Side-chain changes in a minibinder for EIF1AD

Our starting design is a minibinder of 81 residues, modelled with its sheet lying against the S1-like domain of the probable RNA-binding protein EIF1AD from Caenorhabditis elegans. Every structure and effect here comes from a computed prediction, and none has been confirmed by experiment.

The target sequence is: TKKRYITNKVGSEFYELVDEDIIAQVRQSRGNNLHEVLDQNGDSYVVSMPTKFRKSVWLRRDQFVVVRPITEGDKVKGEIEYILD

The starting binder is: QAEFTFENDDFSLNIFLTFEDGRIIAAAILITFEDKNGRTRRLAHLPKVLIDPDKKYSKKDALEIAKEIPEEAEEIVKSYQ

Predicted complex (target, then binder):
């Protein structure tokens, strides 16, 4: 019966979504910093994880992220802007 | 996977919970409201709720946890007024 807060972070931090930012959930790694996500509207697509999150951040299946869409993207439809962990 | 929503005159709240084998492994909230200038604001946050990481949560149990979150969201929205 040992309980803990869902969040591991000290203090309150939030991310403010701008423009077309959307909440999505990581579904599957595609390699090369690419991940398939399911967004809050029920759409699935591939997004990139920018190098600013590299090696010290490991994105796990089922984590929530903020995605900024790429309007003219072919295979990559958005970029991860924030990881909610 | 569960999504809960709450809405009143001041804000709307989306609560996202992810389960693995009945255990809660991820959570997020999205708070949508209008500030004092009439601008729509959308904030993503991790909810401040206590969970037992070893407990298998039913959907009813998850709803009970989710019912604590609107009070947290209300306090956040007030700070923008």
């Amino acid at each position: 019966t040992k309980k803990r807060y869902i969040t591991n972070k000290v203090g309150s931090e939030f991310y403010e979504l701008v423009d077309e930012d959307i909440i999505a959930q990581v579904r599957q790694s595609r390699g090369n910093n690419l991940h398939e996500v399911l967004d809050q509207n029920g759409d699935s697509y591939v997004v990139s994880m920018p190098t600013k999150f590299r090696k010290s951040v490991w994105l796990r299946r089922d984590q929530f992220v903020v995605v900024r869409p790429i309007t003219e993207g072919d295979k990559v439809k958005g970029e991860i802007e924030y990881i909610l962990d | 996977q569960a999504e809960f929503t709450f809405e009143n005159d001041d804000f709307s709240l989306n609560i996202f919970l992810t389960f693995e084998d009945g255990r809660i492994i991820a959570a997020a909230i999205l708070i949508t409201f209008e500030d004092k200038n009439g601008r729509t604001r959308r904030l993503a946050h991790l909810p401040k709720v206590l969970i037992d990481p070893d407990k298998k949560y039913s959907k009813k149990d998850a709803l009970e946890i989710a019912k604590e979150i609107p009070e947290e969201a209300e306090e956040i929205v007030k700070s923008y007024q």

The binder's fourth strand pairs with the target's backbone, Arg42 with target Leu17 and Ala44 with target Tyr15. From the second and third strands, Phe16, Ala26, Ala28 and Leu30 cover a nonpolar patch formed by the target's Leu17, Ile23 and Phe64. A binder loop, from Leu46 to Pro53, follows the target's N-terminal segment. Each design is built on the current lead, the best so far, and compared with it.

We begin on the fourth strand with Leu43→Tyr. For this variant, the predicted affinity declines. Like leucine, tyrosine rests on target Phe14 and Glu16, and it even adds a hydrogen bond to Glu16. These contacts don't explain the decline, and we keep the starting design.

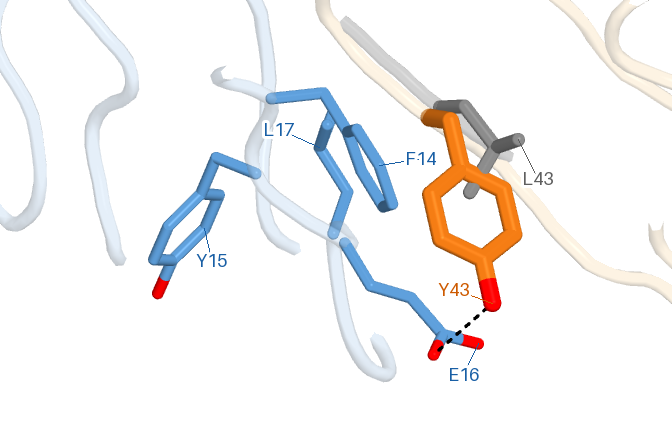
Leu43→Tyr, with the old side chain gray, the new one orange and target residues, including Phe14 and Glu16, blue. Here and below, any dashes link polar atoms that lie close in one sampled model; the text follows the consensus of the predictions, so the two can differ.

The next design combines Lys48→Ser, Pro53→Asp and Tyr80→Ile, and its computed affinity is maintained. Asp53 gains a salt bridge to target Arg4 and a backbone hydrogen bond to target Lys2, while Ile80 still meets target Phe14. The loop loses its packing against target Ile6, which may offset the gains. As with any tie, the current lead stays.

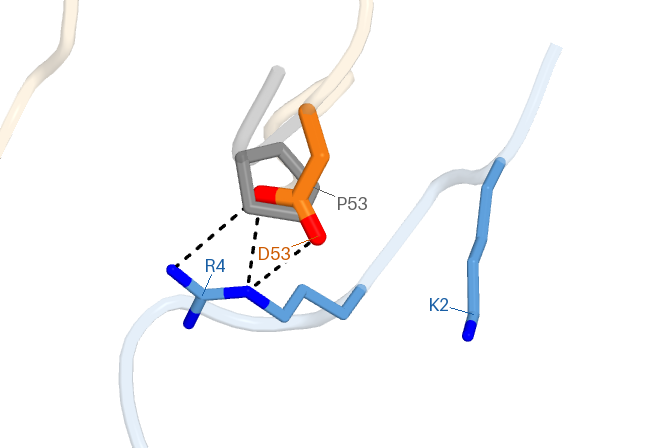
Pro53→Asp beside target Lys2 and Arg4.

For Ala26→Gly, Val49→Gly and Leu50→Gln, the model reports essentially unaltered binding. Gly26 only grazes target Phe64, and both loop positions let go of the target's Arg4 to Ile6. New hydrogen bonds form to target Gly11 and Ser12, so the old contacts seem either minor or replaceable.

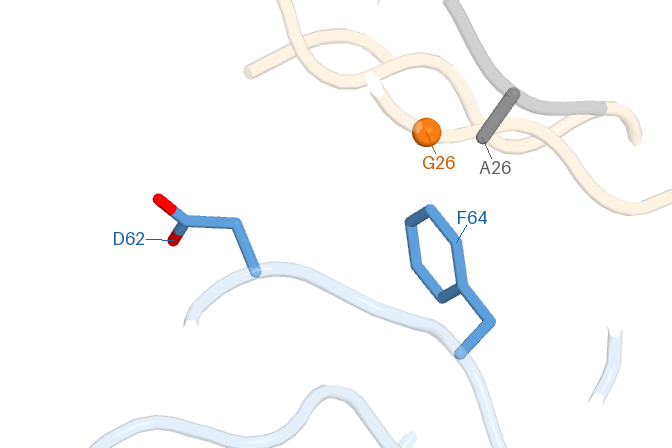
Ala26→Gly near target Asp62 and Phe64.

With Gln1→Asn and Phe16→Leu, the binder's predicted hold is weaker. Asn1 keeps the hydrogen bond to target Gln25. But where phenylalanine spans the target's Ile23, Gln40 and Phe64, the smaller leucine reaches only Phe64. That lost coverage is the likelier cause, and neither mutation is kept.

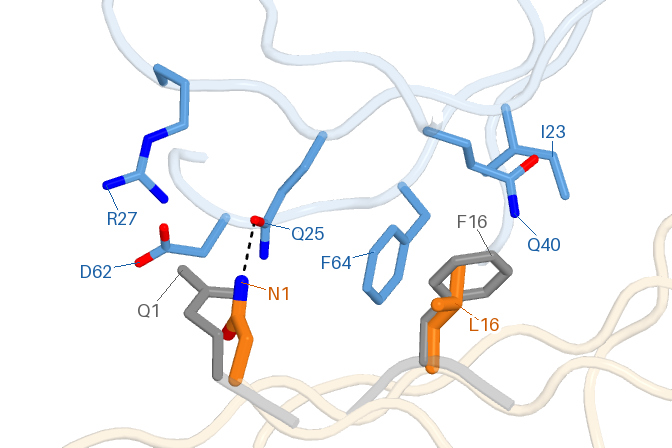
Phe16→Leu and Gln1→Asn, with target Ile23, Gln25, Gln40 and Phe64.

With Arg42→Lys, Ala44→Val and Leu46→Ser, modelled binding holds steady. Lysine gives up arginine's hydrogen bonds to the backbone of target Asp19 and Asp21. Meanwhile valine adds packing against target Tyr15, Leu17 and Ile23, and serine hydrogen-bonds to target Asp85. The binder shifts, and the gains and losses may cancel.

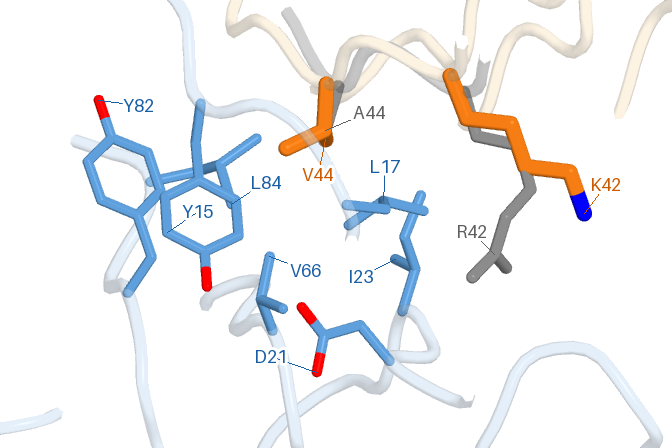
Ala44→Val and Arg42→Lys among target Tyr15, Leu17, Asp21, Ile23 and Leu84.

Under Leu43→Tyr and Leu50→Phe, predicted binding is impaired. Tyrosine again hydrogen-bonds to target Glu16, but this time it leaves target Phe14. Position 50 trades the target's Arg4 and Tyr5 for Lys2. Given its result alone, the tyrosine is the natural suspect, and we set the pair aside.

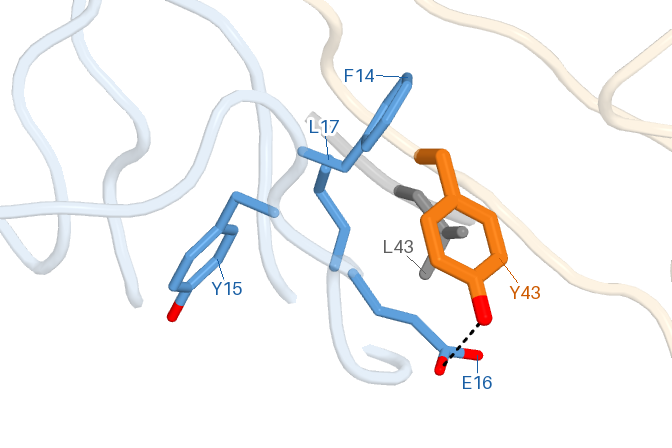
Leu43→Tyr alongside the target stretch from Phe14 to Leu17.

For the His45→Arg and Leu50→Trp variant, computed affinity stays level. Tryptophan spreads over target Lys3, Arg4 and Tyr5 and hydrogen-bonds to that tyrosine. Arginine lies against target Glu13 and Phe14 but lacks histidine's bond to the Glu13 backbone. The larger side chains bring no net benefit.

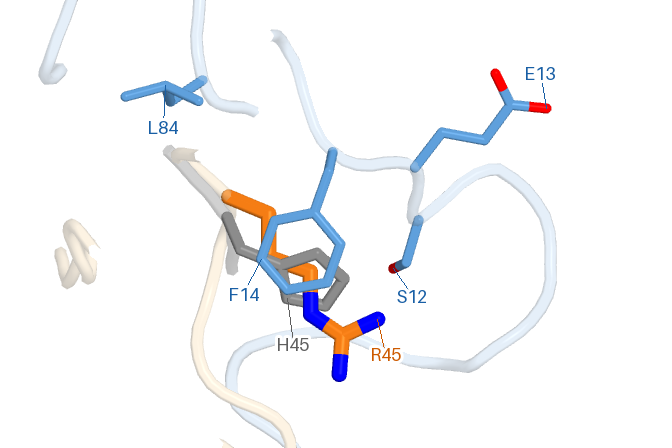
His45→Arg next to target Ser12, Glu13 and Phe14.

Now take Leu30→Thr with Arg42→Leu. This variant's predicted affinity decreases sharply. The model cannot place the binder with confidence, so we can reason only from what is removed. Leu30 covers target Leu17 and Ile23, and threonine is smaller and more polar. Arg42 donates hydrogen bonds to the target's backbone, which a leucine side chain cannot do. Either loss, or both, could be responsible.

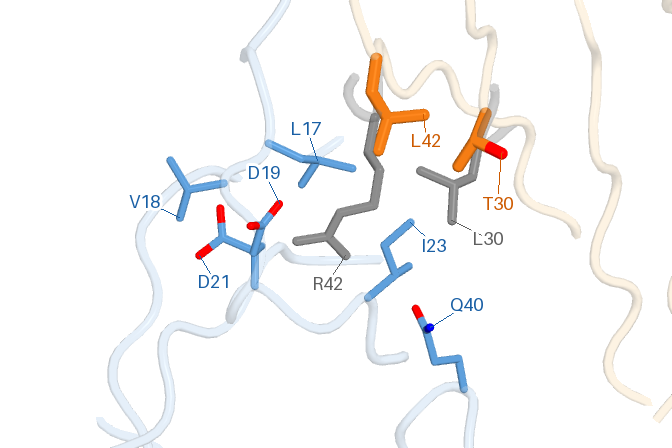
Arg42→Leu and Leu30→Thr, with target Leu17, Asp19, Asp21 and Ile23.

For Phe16→Leu, Ala27→Val and Ala28→Leu, the model gives impaired binding. Leu16 again touches only target Phe64. Leu28 does reach target Ile23, but the binder shifts, position 27 loses target Ile6, and Leu30 comes off target Leu17. In this combination, bulk next door apparently cannot replace the aromatic ring.

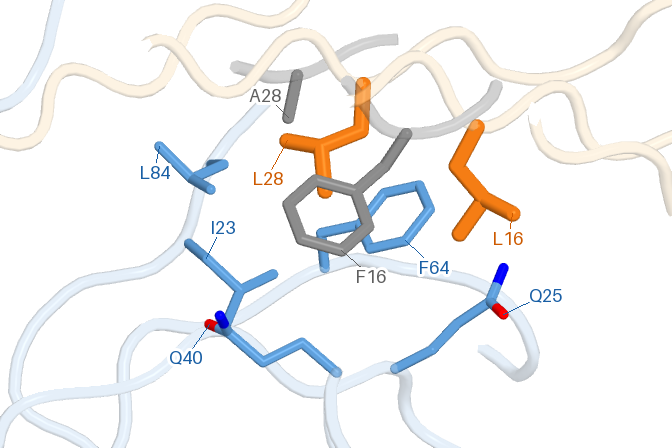
Phe16→Leu and Ala28→Leu facing target Ile23, Gln40 and Phe64.

In the design with Leu46→Pro and Leu50→Phe, the expected hold on the target is about unchanged. Proline retains contact with target Leu84 and Asp85. Phe50 settles on target Arg4 and Ile6, while the binder's Val49 loses its backbone bond to Ile6. Again the loop seems to rearrange at little cost.

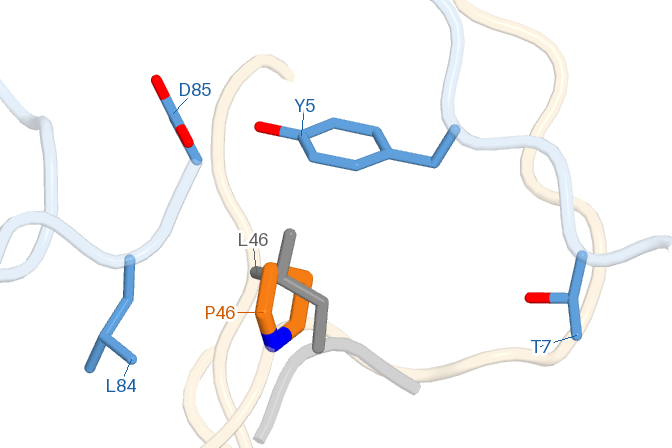
Leu46→Pro amid target Tyr5, Thr7, Leu84 and Asp85.

With Phe16→Trp alone, predicted binding improves slightly. Tryptophan meets the same target residues, Ile23, Gln40 and Phe64, and its broader ring plausibly covers them more fully. That fits the declines in both designs with leucine here. This becomes the current lead, and Trp16 is carried forward.

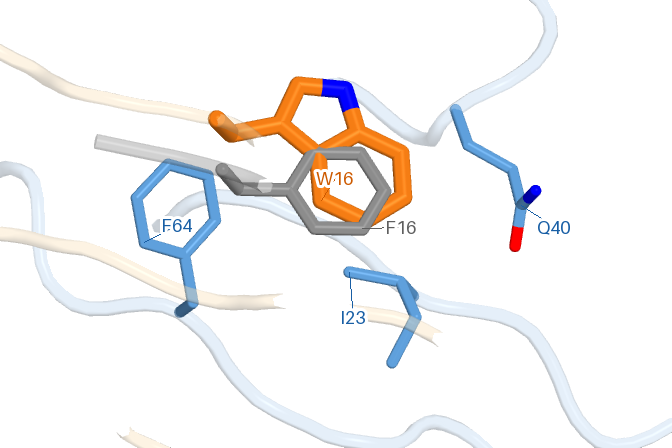
Phe16→Trp against target Ile23, Gln40 and Phe64.

Under Arg42→Asn and Val49→Met, modelled binding is preserved. Asparagine keeps the backbone pairing with target Leu17 but none of arginine's side-chain contacts, and methionine leans on target Thr7. So arginine appears replaceable, at least in this company. Neither mutation is retained.

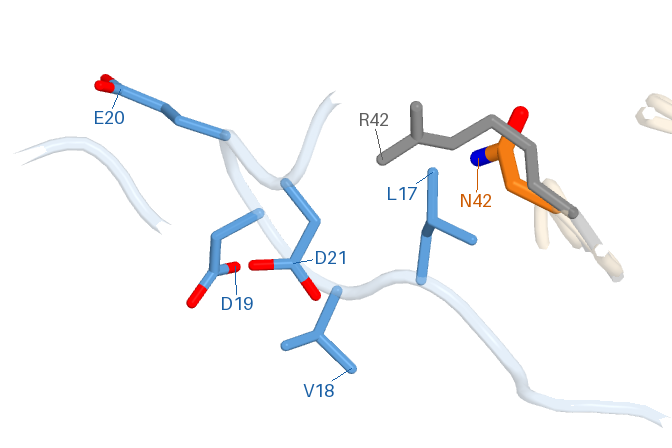
Arg42→Asn along the target loop from Leu17 to Asp21.

For the variant with Arg42→Lys, Leu43→Phe and Leu50→Lys, predicted affinity declines. Lys42 lacks the bonds to target Asp19 and Asp21, Phe43 stays on target Phe14 and Glu16, and position 50 has no lasting contact before or after. The binder also shifts. Since Lys42 has appeared in a tie, suspicion falls again on a ring at position 43.

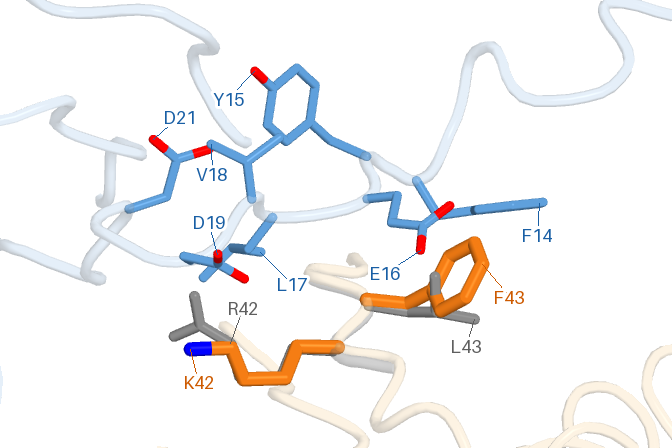
Arg42→Lys and Leu43→Phe near target Phe14, Glu16, Leu17 and Asp19.

Combine Arg42→Lys instead with Lys48→Trp and Asp52→Tyr, and computed affinity is maintained. In a shifted pose, Lys42 keeps the bond to target Asp21. Trp48 exchanges a hydrogen bond to target Asp85 for contact with target Ile6 and Lys9, and Tyr52 newly reaches target Arg4 and Tyr5. The added aromatic surface does not displace the current lead.

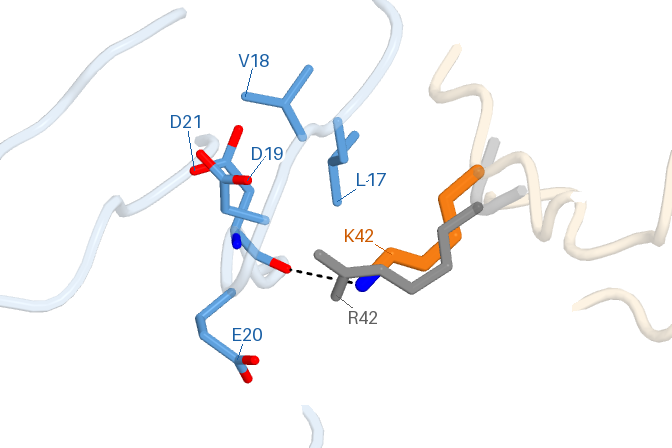
Arg42→Lys beside target Leu17, Asp19 and Asp21.

For Leu50→Phe by itself, the model shows binding much as before. Although the binder shifts, neither side chain stays in touch with the target, which probably explains the indifference.

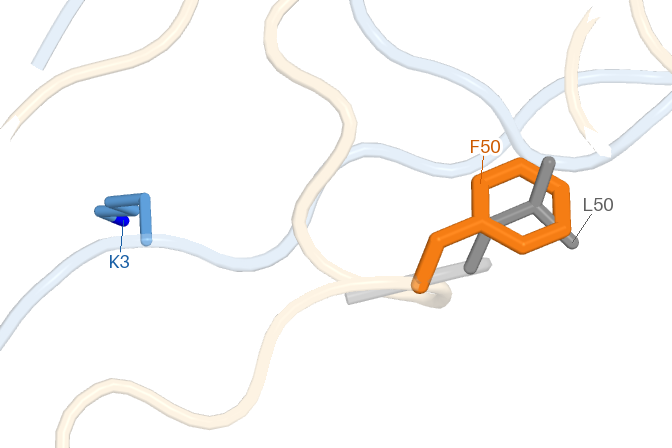
Leu50→Phe, shown with target Lys3.

In the design with Val49→Glu and Ile76→Val, the predicted hold is stronger. On the binder's helix, Ile76 only brushes target Gly11, whereas Val76 sits against target Phe14. Glu49 finds no stable partner, and the binder's Leu46 regains target Leu84. Better nonpolar packing may be the reason, but we cannot separate the mutations. Both enter the current lead.

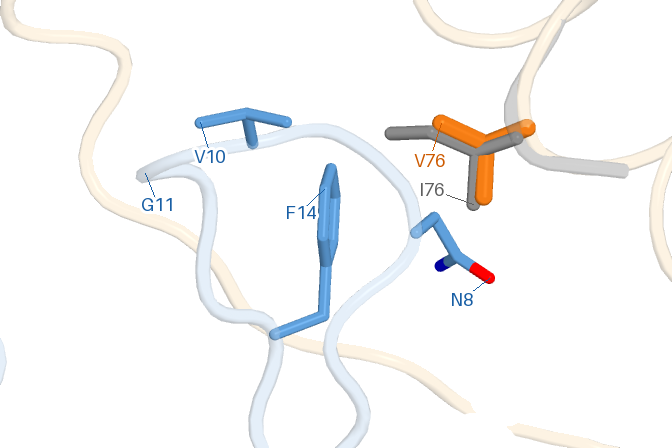
Ile76→Val near target Gly11 and Phe14.

With Thr18→Phe, on the second strand, computed binding holds steady. Threonine's hydrogen bond to target Gln25 gives way to ring packing on that residue, and contact with target Asp62 persists. It looks like an even trade, and threonine stays.

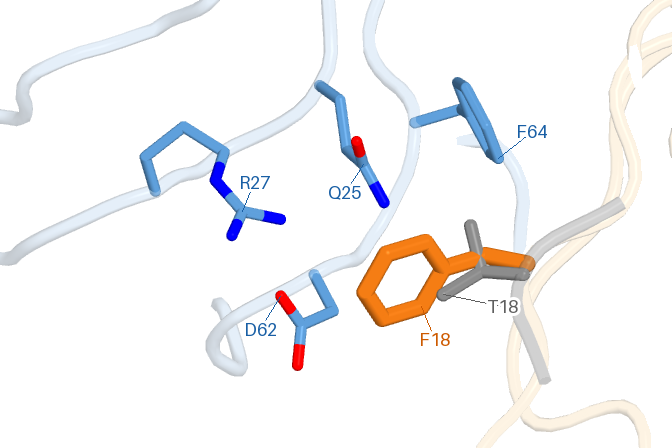
Thr18→Phe facing target Gln25 and Asp62.

Under Gln1→Asn, His45→Lys and Leu46→Ser, predicted binding is slightly improved. Lysine loses histidine's hydrogen bond but lies along target Ser12, Glu13 and Phe14, where its positive charge may suit the glutamate. Serine keeps contact with target Leu84 and Asp85, and Asn1 hardly engages. The binder's Glu49 also gains a hydrogen bond to target Ser12. No single mutation can take the credit, and all three join the current lead.

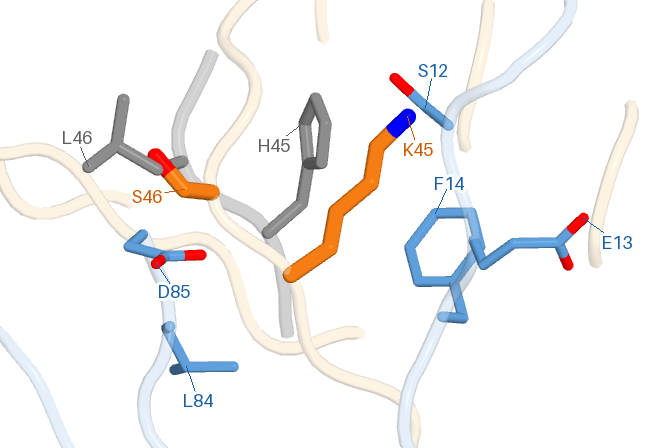
His45→Lys and Leu46→Ser, with target Ser12, Glu13, Phe14, Leu84 and Asp85.

For the Ala26→Tyr and Glu49→Thr variant, expected affinity holds steady. Tyrosine extends from target Phe64 to Asp62 and Gln63. Threonine touches target Asn8 but gives up the glutamate's contacts with target Tyr5, Lys9 and Ser12. One change may offset the other, and neither is kept.

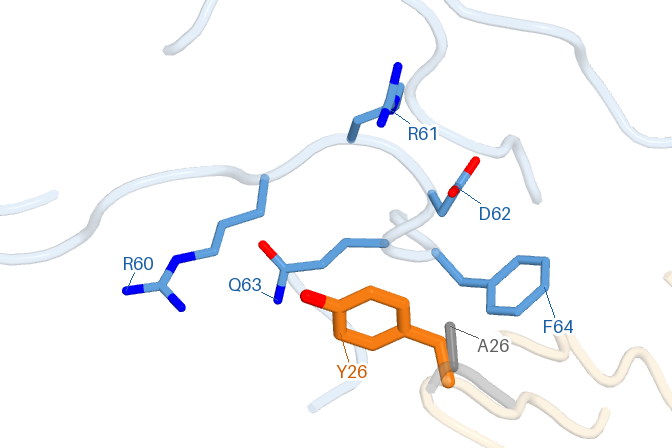
Ala26→Tyr beside target Asp62, Gln63 and Phe64.

The best design overall therefore carries Gln1→Asn, Phe16→Trp, His45→Lys, Leu46→Ser, Val49→Glu and Ile76→Val. It is predicted to bind far better than the start, and its interface is modelled with confidence.

Its sequence is: NAEFTFENDDFSLNIWLTFEDGRIIAAAILITFEDKNGRTRRLAKSPKELIDPDKKYSKKDALEIAKEIPEEAEEVVKSYQ

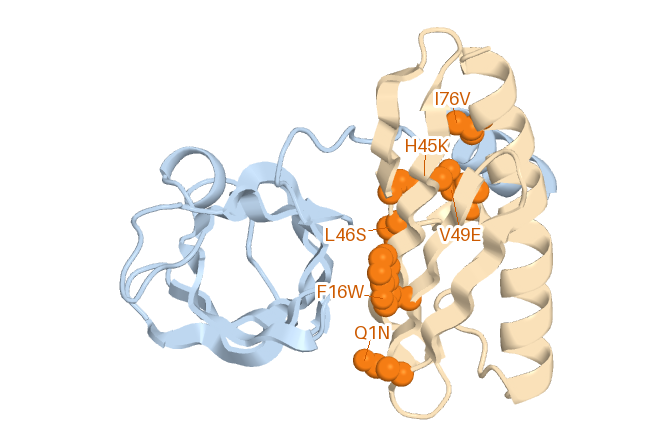
The final complex, with the target pale blue, the binder pale orange and side chains that differ from the start as orange spheres.

So what does this target want? The predictions favor a large aromatic at binder position 16, preferably tryptophan, over the target's Ile23, Gln40 and Phe64. They favor a fourth strand paired with the target's backbone through positions 42 and 44, with leucine at 43 and Leu30 nearby on target Leu17. Arginine, lysine and asparagine all appear workable at 42. Around target Phe14, the favored design has Val76 and Lys45, supported by polar Ser46 and Glu49 in the loop, though none of these is tested alone.

The predictions argue against shrinking position 16 to leucine, against an aromatic ring at 43, and most strongly against pairing threonine at 30 with leucine at 42. Extra aromatic bulk at binder loop positions 48, 50 and 52 can add contacts, but in these designs it brings no predicted gain in binding.